# Binder mutations at the surface of a bacterial DUF411 protein

The target is a DUF411 domain-containing protein from bacteria.

Target sequence: MHVYKTETCGCCSLWVEHMEAAGFEVTVENLSNADLMALKERHGIPLELTSCHTALAGGYVFEGHIPAQSVKSFLEDSPEVAGLAVPGMPLGSPGMEHPRPQPYDVIAFDGKGNRTVFAHIDPR

Starting binder sequence: MSDKEMKKELKNKIKEFEKNFKVLKEGKSEKDKKKFKAFLFDFLMFAADYFSYVKKGGRVSKKVRDRFEKAYIELMAELRKLQ

Computed backbone of the complex, before any changes:
């Protein structure tokens, strides 16, 4: 798994640790804000699904603070879609631990504008 | 980022949010949508830096932090509506 983030993104680094603890081998590349935005555009990541970091694995895009279990289940299924996203940085998602966590969805998306809820996460 | 710099940036981001968010959210033209995209990405990348600063023991007052985090939660709720 290869992760693109900014050098200063602490929540991104904590997500990398979460993925490593789950058994992923992770490599990291730090980009500027502009280069990271350009990367997301090249991979067809819709704005409303955008987060602070982007990971690539198995020919898929993994955008944001996705639980490692969701990534594992998704890769086992190997669906014909572009990837998964957790939009923004929901409080209580992996790497965003917070005393007031909020529910969030893990979204499967394709290059044609189609989206489905892959998992609903309630960290409360 | 120093406590002084973070306090200044938090106040600026809160003002930008309060000024622009409702107008950009309600905008329907392609120009308005592009402005919202730029605003959203800028706000998210700043928020990532802010959460790192807090985790490292940053000492900006609870009042300013709570005000920013309220705006952040509101932004996340709007992203959820767009999914």
């Amino acid at each position: 798994m290869h992760v693109y983030k900014t050098e200063t993104c602490g929540c991104c680094s904590l997500w990398v640790e979460h993925m490593e603890a789950a058994g992923f081998e992770v490599t990291v590349e730090n980009l500027s804000n502009a280069d990271l935005m350009a990367l997301k555009e090249r991979h067809g990541i819709p704005l409303e699904l955008t987060s602070c970091h982007t990971a690539l694995a198995g020919g898929y895009v993994f955008e944001g603070h996705i639980p490692a279990q969701s990534v594992k289940s998704f890769l086992e299924d190997s669906p014909e879609v572009a990837g998964l996203a957790v939009p923004g940085m929901p409080l209580g998602s992996p790497g965003m631990e917070h005393p007031r966590p909020q529910p969030y969805d893990v979204i499967a998306f394709d290059g044609k504008g189609n989206r489905t809820v892959f998992a609903h996460i309630d960290p409360r | 980022m120093s406590d002084k710099e973070m306090k200044k940036e938090l106040k600026n981001k809160i003002k930008e949010f309060e000024k622009n968010f409702k107008v950009l959210k309600e905008g329907k033209s392609e120009k308005d949508k592009k402005k919202f995209k730029a605003f959203l990405f800028d706000f998210l990348m700043f928020a990532a830096d802010y959460f790192s600063y807090v985790k490292k023991g940053g000492r900006v007052s609870k009042k300013v932090r709570d005000r920013f985090e309220k705006a952040y939660i509101e932004l996340m709720a709007e992203l959820r509506k767009l999914q």

Every structure and effect described here comes from a computer prediction of the interface, not from measurement.

## Trial 1: K37R and F51Y

In the starting binder, which is the first template, K37 rests against target L47, and F51 against target L91 and M96. Together, K37R and F51Y are expected to hurt. Both new side chains keep the same partners, so the contacts do not explain the result. The template is unchanged.

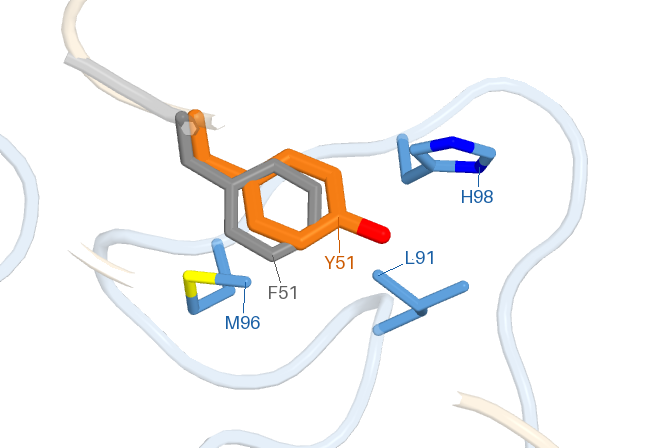
F51Y beside target L91, M96 and H98, with the old side chain in gray, the new one in orange and the target's residues in blue. Here and below, any dashes link polar atoms that lie close in one sampled model; the description keeps to bonds found in a majority of the models.

## Trial 2: K55F and R80L

Binder K55 lies against target L14, while R80 only grazes target P103 and H120. This pair is expected to hurt and is set aside. F55 reaches target C11 as well as L14, and L80 brushes target P87, but binder Q83 leaves target I107. Both mutations replace a positive charge with a hydrophobic group, which may suit the edge of an interface poorly.

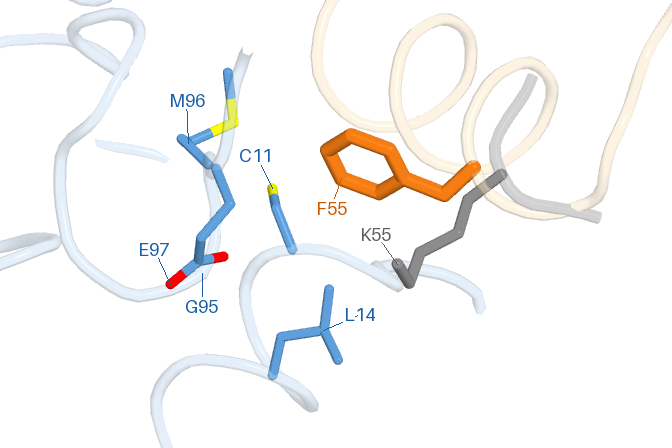
K55F with target C11, L14 and M96.

## Trial 3: F41W and Y72E

Binder F41 sits among target N33, M37, K40 and T50. Binder Y72 lies against target M89 and hydrogen-bonds to its backbone. Replacing the two is expected to hurt, so the template stays.

W41 no longer reaches target N33, and E72 trades M89 for target L91. Binder D49 also loses its hydrogen bond to target T8. New contacts, including a salt bridge from binder K37 to target E48, apparently do not make up for these losses.

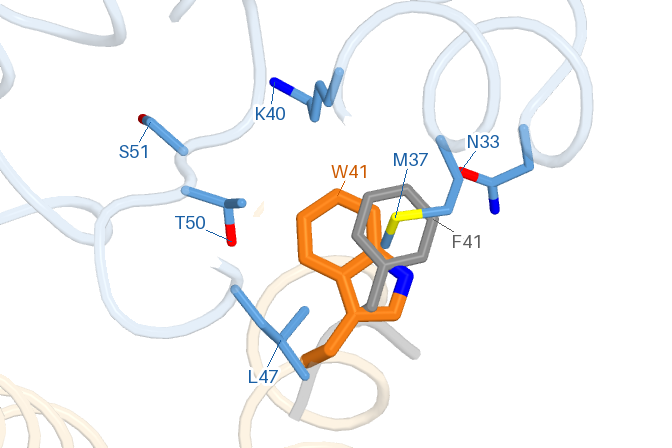
F41W among target N33, M37, K40 and T50.

## Trial 4: S52T and I73V

Binder S52 makes only glancing contact with target T8 and G10, and I73 leans on target L91. The mutations are expected to make little difference and are not kept. T52 settles against G10 and hydrogen-bonds to its backbone, while the shorter V73 draws back from L91. A gain and a loss may cancel, or neither may matter much.

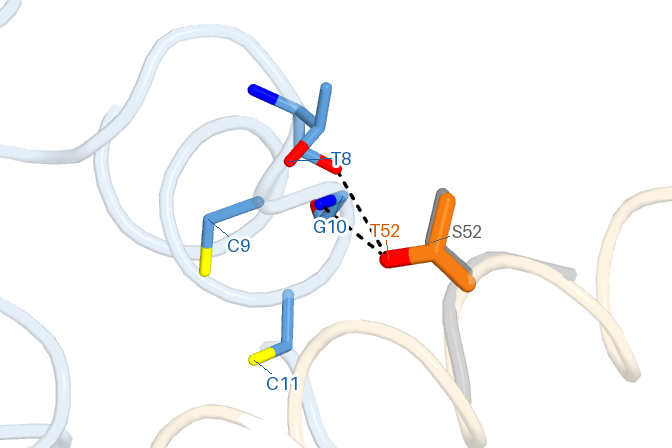
S52T beside target T8, C9, G10 and C11.

## Trial 5: D49R and F51P

Binder D49 hydrogen-bonds to target T8, and F51 covers target L91 and M96. These mutations are expected to hurt badly and are dropped. R49 gives up the hydrogen bond, and P51 retains only M96. Proline also lacks the backbone NH that a helix needs, so it may distort the binder's second helix, which supplies much of the interface.

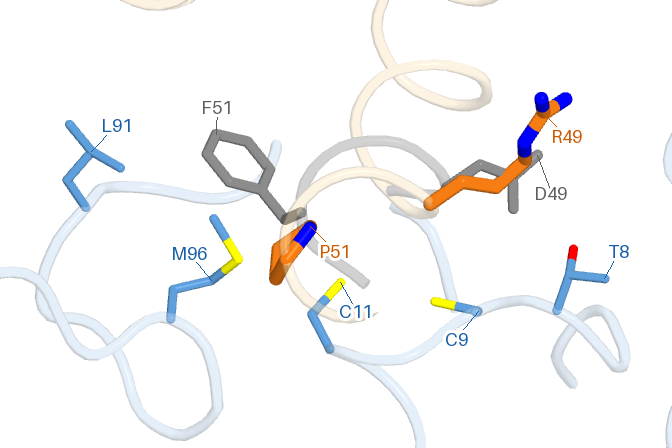
F51P and D49R with target T8, L91 and M96.

## Trial 6: K37L and M76E

Binder K37 touches target L47, and M76 lies over target G88. The combination is expected to help, and it becomes the template.

L37 meets both L47 and E48 of the target. E76 lies along target G88 and M89 and hydrogen-bonds to the M89 backbone, while binder Q83 gains a hydrogen bond to target D105. Leucine is a natural partner for another leucine, and a carboxylate can accept a bond from an exposed backbone NH. Either mutation could account for the gain.

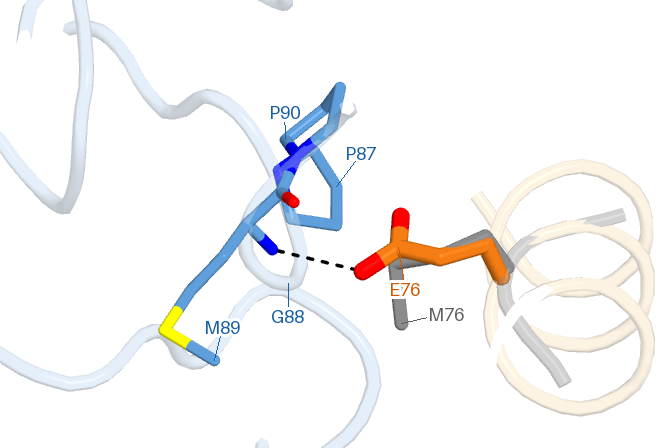
M76E against the target loop of P87, G88, M89 and P90.

## Trial 7: K55R and I73L

Binder K55 rests on target L14, and I73 now only skims target L91. These conservative mutations are expected to help, and both join the template. Each keeps its old contact, and binder F51 additionally reaches target M89. The contacts explain little here, although arginine's broader tip or leucine's greater preference for a helix might improve the fit.

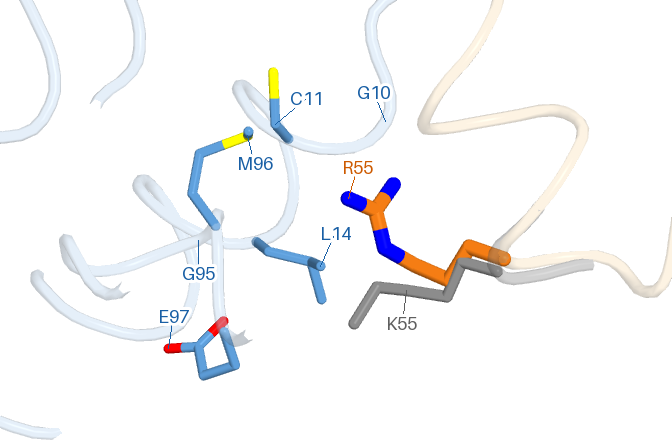
K55R near target C11, L14, M96 and E97.

## Trial 8: R55A and L79I

In the template, R55 contacts target L14 and L79 contacts target P87. Changing both is expected to hurt, and neither is retained. A55 has no lasting contact with the target. I79 adds target G88, but binder L82 loses its contact with target E48 and its backbone hydrogen bond to target R115. Alanine is probably too short to reach L14, and the branched isoleucine may shift the end of the third helix.

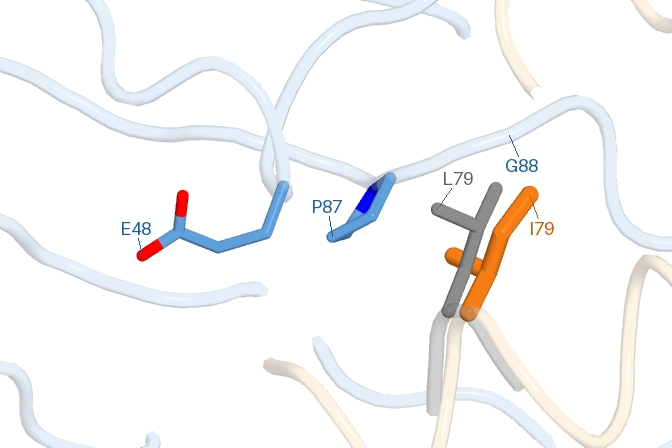
L79I with target E48, P87 and G88.

## Trial 9: A47F and Q83R

Binder A47 is in marginal contact with target M89. The terminal Q83 hydrogen-bonds to target D105, lies against target I107 and makes a backbone hydrogen bond to target R115. The pair is expected to hurt severely, leaving the template as it is.

F47 gains nothing from its added bulk. R83 abandons all of glutamine's partners for target L49 and P87. Loss of this terminal anchor is a likely cause, perhaps because arginine is repelled by R115, though F47 may contribute.

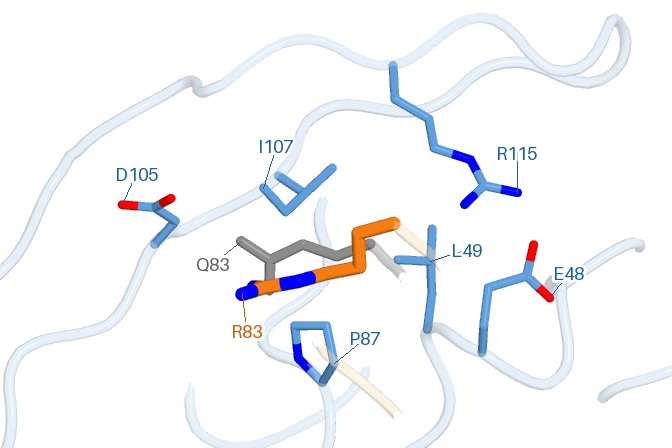
Q83R with target L49, P87, D105, I107 and R115.

## Trial 10: S52I and L73W

Binder S52 lightly touches target T8 and G10, as L73 does target L91. Enlarging both is expected to hurt, so they are not adopted. I52 contacts target G10, C11 and L14, and W73 contacts target L91 and Q102. Elsewhere, however, binder F41 comes away from target M37 and K40, and binder L44 from target S51. The extra bulk seems to displace the binder from contacts that matter more.

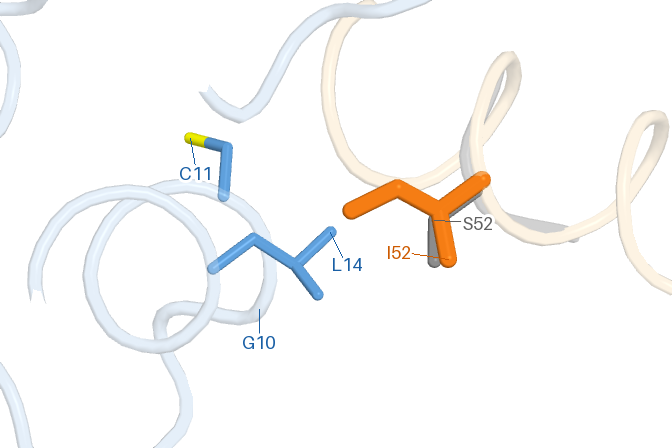
S52I beside target G10, C11 and L14, with the old binder superimposed on the new pose.

## Trial 11: F51Q and L82N

Binder F51 spans target M89, L91 and M96. Binder L82 rests on target E48 and makes a backbone hydrogen bond to target R115. The two amides are expected to hurt greatly and are discarded.

N82 preserves the leucine's contacts, but Q51 finds no stable partner, and binder Q83 loses its hydrogen bonds to target D105 and R115. A polar glutamine is probably a poor cover for a patch of methionine and leucine.

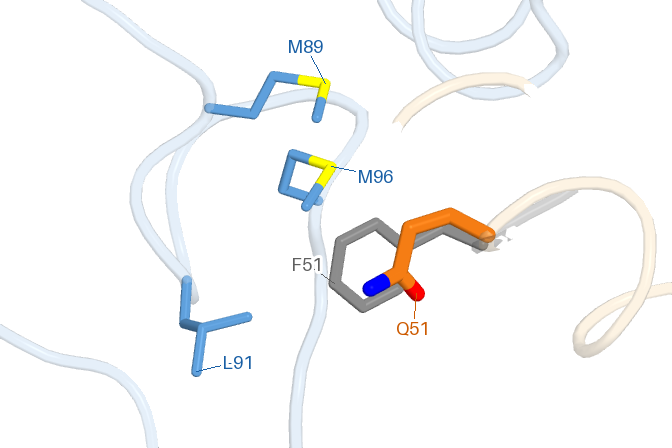
F51Q facing target M89, L91 and M96.

## Trial 12: Y72F and E76M

Binder Y72 and E76 each hydrogen-bond to the backbone of target M89, and the tyrosine also lies against that residue. Y72F, combined with a return to methionine at 76, is expected to hurt, and the template stands. F72 contacts target M89 and L91, and M76 contacts target G88, but neither hydrogen bond survives. This suggests that the loop needs polar partners for its backbone as well as nonpolar cover for its side chains.

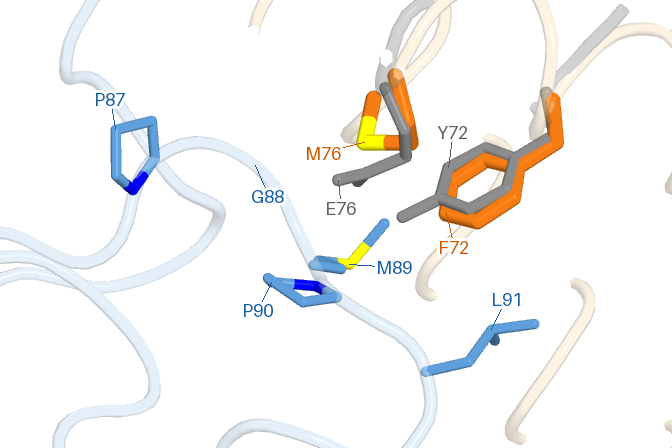
E76M and Y72F along target G88, M89, P90 and L91.

## Trial 13: L44Y and R80Y

Binder L44 nestles against target S51, G88 and M89, and R80 hydrogen-bonds to the backbone of target P103. The two tyrosines are expected to hurt substantially and are not carried forward.

Y44 loses S51, and Y80 bonds to target D105 instead of P103. Binder A48 and F51 both lose target M89. The ring at 44 may be too large for its site, prying the neighboring residues off that methionine.

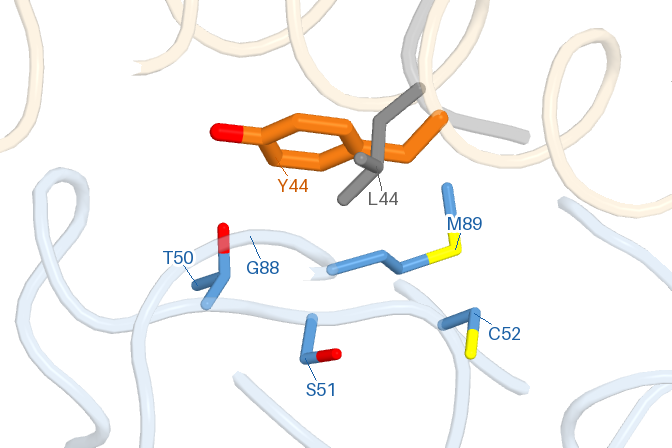
L44Y among target S51, C52, G88 and M89.

## Trial 14: R55T and R80Y

Binder R55 lies on target L14, and R80 bonds to the backbone of target P103. This pairing is expected to hurt, and the template keeps both arginines.

Like alanine earlier, T55 falls short of the target. Y80 contacts target P87 and D105 and bonds to the D105 backbone, while binder L82 and Q83 lose their hydrogen bonds to the target. R80Y is shared with trial 13, so the larger penalty there points toward L44Y.

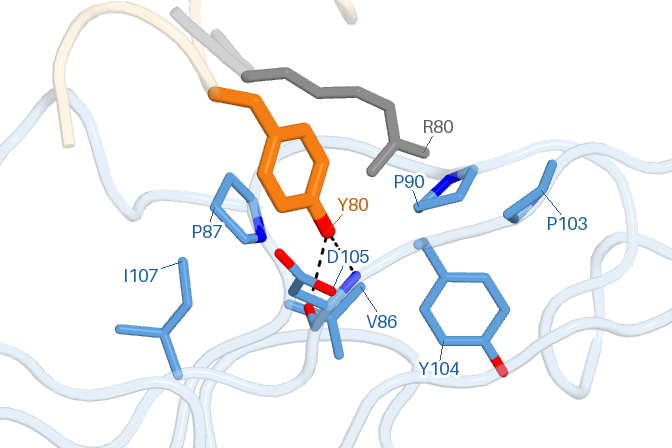
R80Y with target P87, P103, D105 and I107.

## Trial 15: F41D and A48M

Binder F41 presses on target M37 and K40, and A48 on target M89. These mutations are expected to hurt a great deal, and neither is kept.

D41 holds no consistent contact with the target. M48 adds target C9, but binder M45 loses target C52, and binder D49 loses its bond to target T8. Aspartate probably cannot replace a broad nonpolar ring, and methionine may crowd a space that fits alanine.

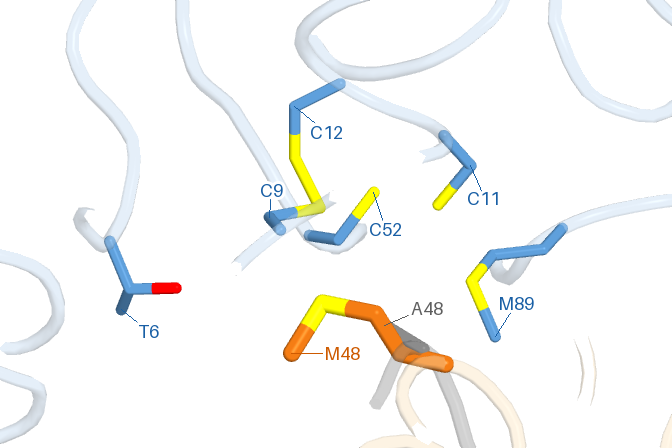
A48M near target C9, C11, C52 and M89.

## Trial 16: L79M and R80E

Binder L79 touches target P87, and R80 has its hydrogen bond to the target P103 backbone. The expected effect is about neutral, and the template remains. M79 contacts both P87 and target G88, while E80 disengages from the target. Unless the methionine compensates, the bond from R80 appears to be worth little.

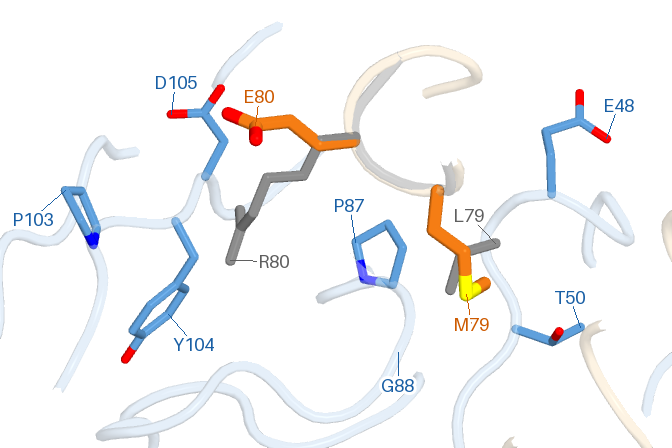
L79M and R80E near target P87, G88 and P103.

## Trial 17: A38L and L79K

Binder A38 has no regular partner on the target, and L79 rests on target P87. The pair is expected to help and becomes the new template.

L38 reaches target M37 and L47, and binder K34 also meets L47. K79 keeps P87 while hydrogen-bonding to the backbones of target L47, E48 and T50 and to the T50 side chain. Its amino group probably satisfies a cluster of oxygen atoms, which leucine, isoleucine and methionine cannot do. The added nonpolar contact from L38 may be just as important.

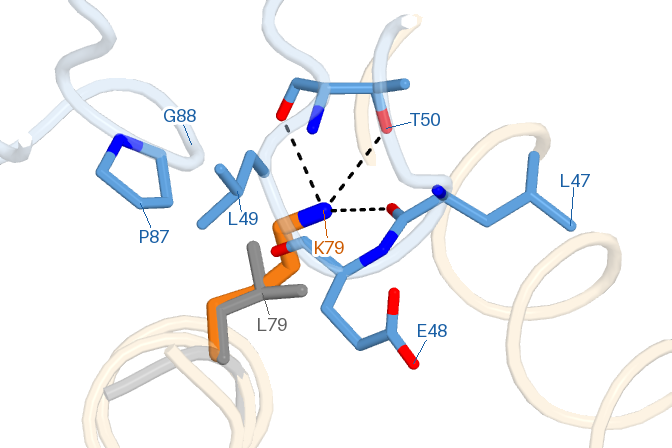
L79K with target L47, E48, T50 and P87.

## Trial 18: L10V and R80K

Binder L10, in the first helix, makes no sustained contact with the target, and R80 now merely brushes target P103. The mutations are expected to be roughly neutral and are not taken up. V10 stays away from the target, and K80 touches P103 just as lightly, consistent with both positions being peripheral.

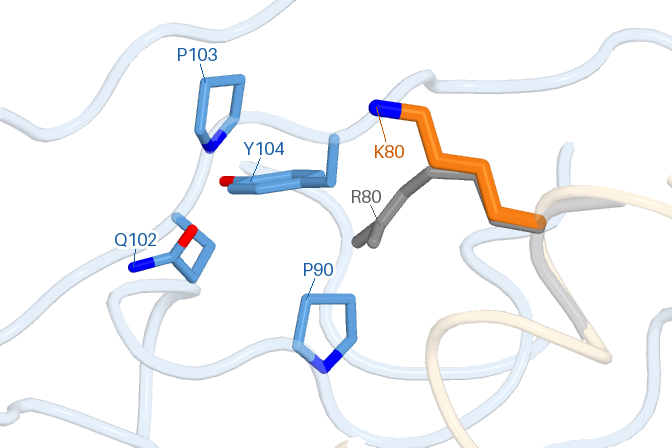
R80K beside target P90, Q102 and P103.

## The resulting design

The best design is the template from trial 17, carrying K37L, A38L, K55R, I73L, M76E and L79K. It is predicted to be far better than the starting binder, and its interface is modelled with confidence.

Final binder sequence: MSDKEMKKELKNKIKEFEKNFKVLKEGKSEKDKKKFLLFLFDFLMFAADYFSYVRKGGRVSKKVRDRFEKAYLELEAEKRKLQ

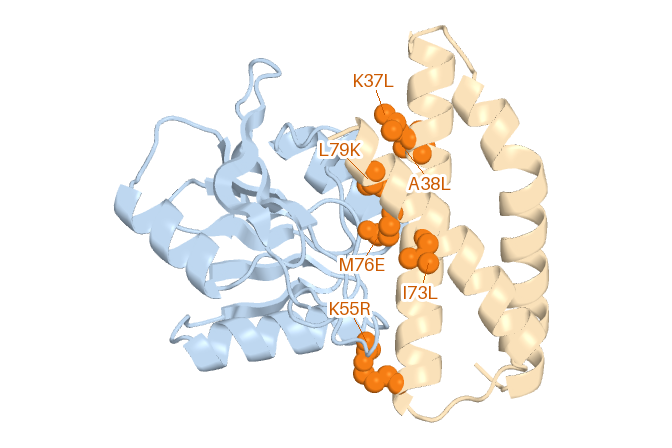
The whole final complex, with the target in pale blue, the binder in pale orange and the side chains that differ from the start as orange spheres.

## What the predictions favor for this target

Mutations were made in pairs, so preferences at single positions are inferences. Along the binder's second helix, the predictions favor nonpolar side chains of matched size: leucines at 37 and 38 against target L47, and phenylalanine at 41 against target M37, K40 and T50. Target M89 is the hub, covered by binder L44, A48 and F51. Farther along, binder D49 and the small S52 hydrogen-bond to the target's T8 to G10 segment, and the long R55 reaches target L14.

From the third helix, the predictions favor polar groups that pair with exposed target backbone. Binder Y72 and E76 engage target M89, and K79 engages target L47, E48 and T50. Binder L82 and Q83 secure the end near target E48, D105, I107 and R115. Binder position 80 tolerates either charge.

The changes to avoid are added bulk at binder positions 44, 48, 52 and 73, loss of phenylalanine at 41 or 51, a short side chain at 55, and removal of the hydrogen-bonding groups at 49, 72, 76 and 83. A new contact tends to be favored only when the established ones around it largely stay in place.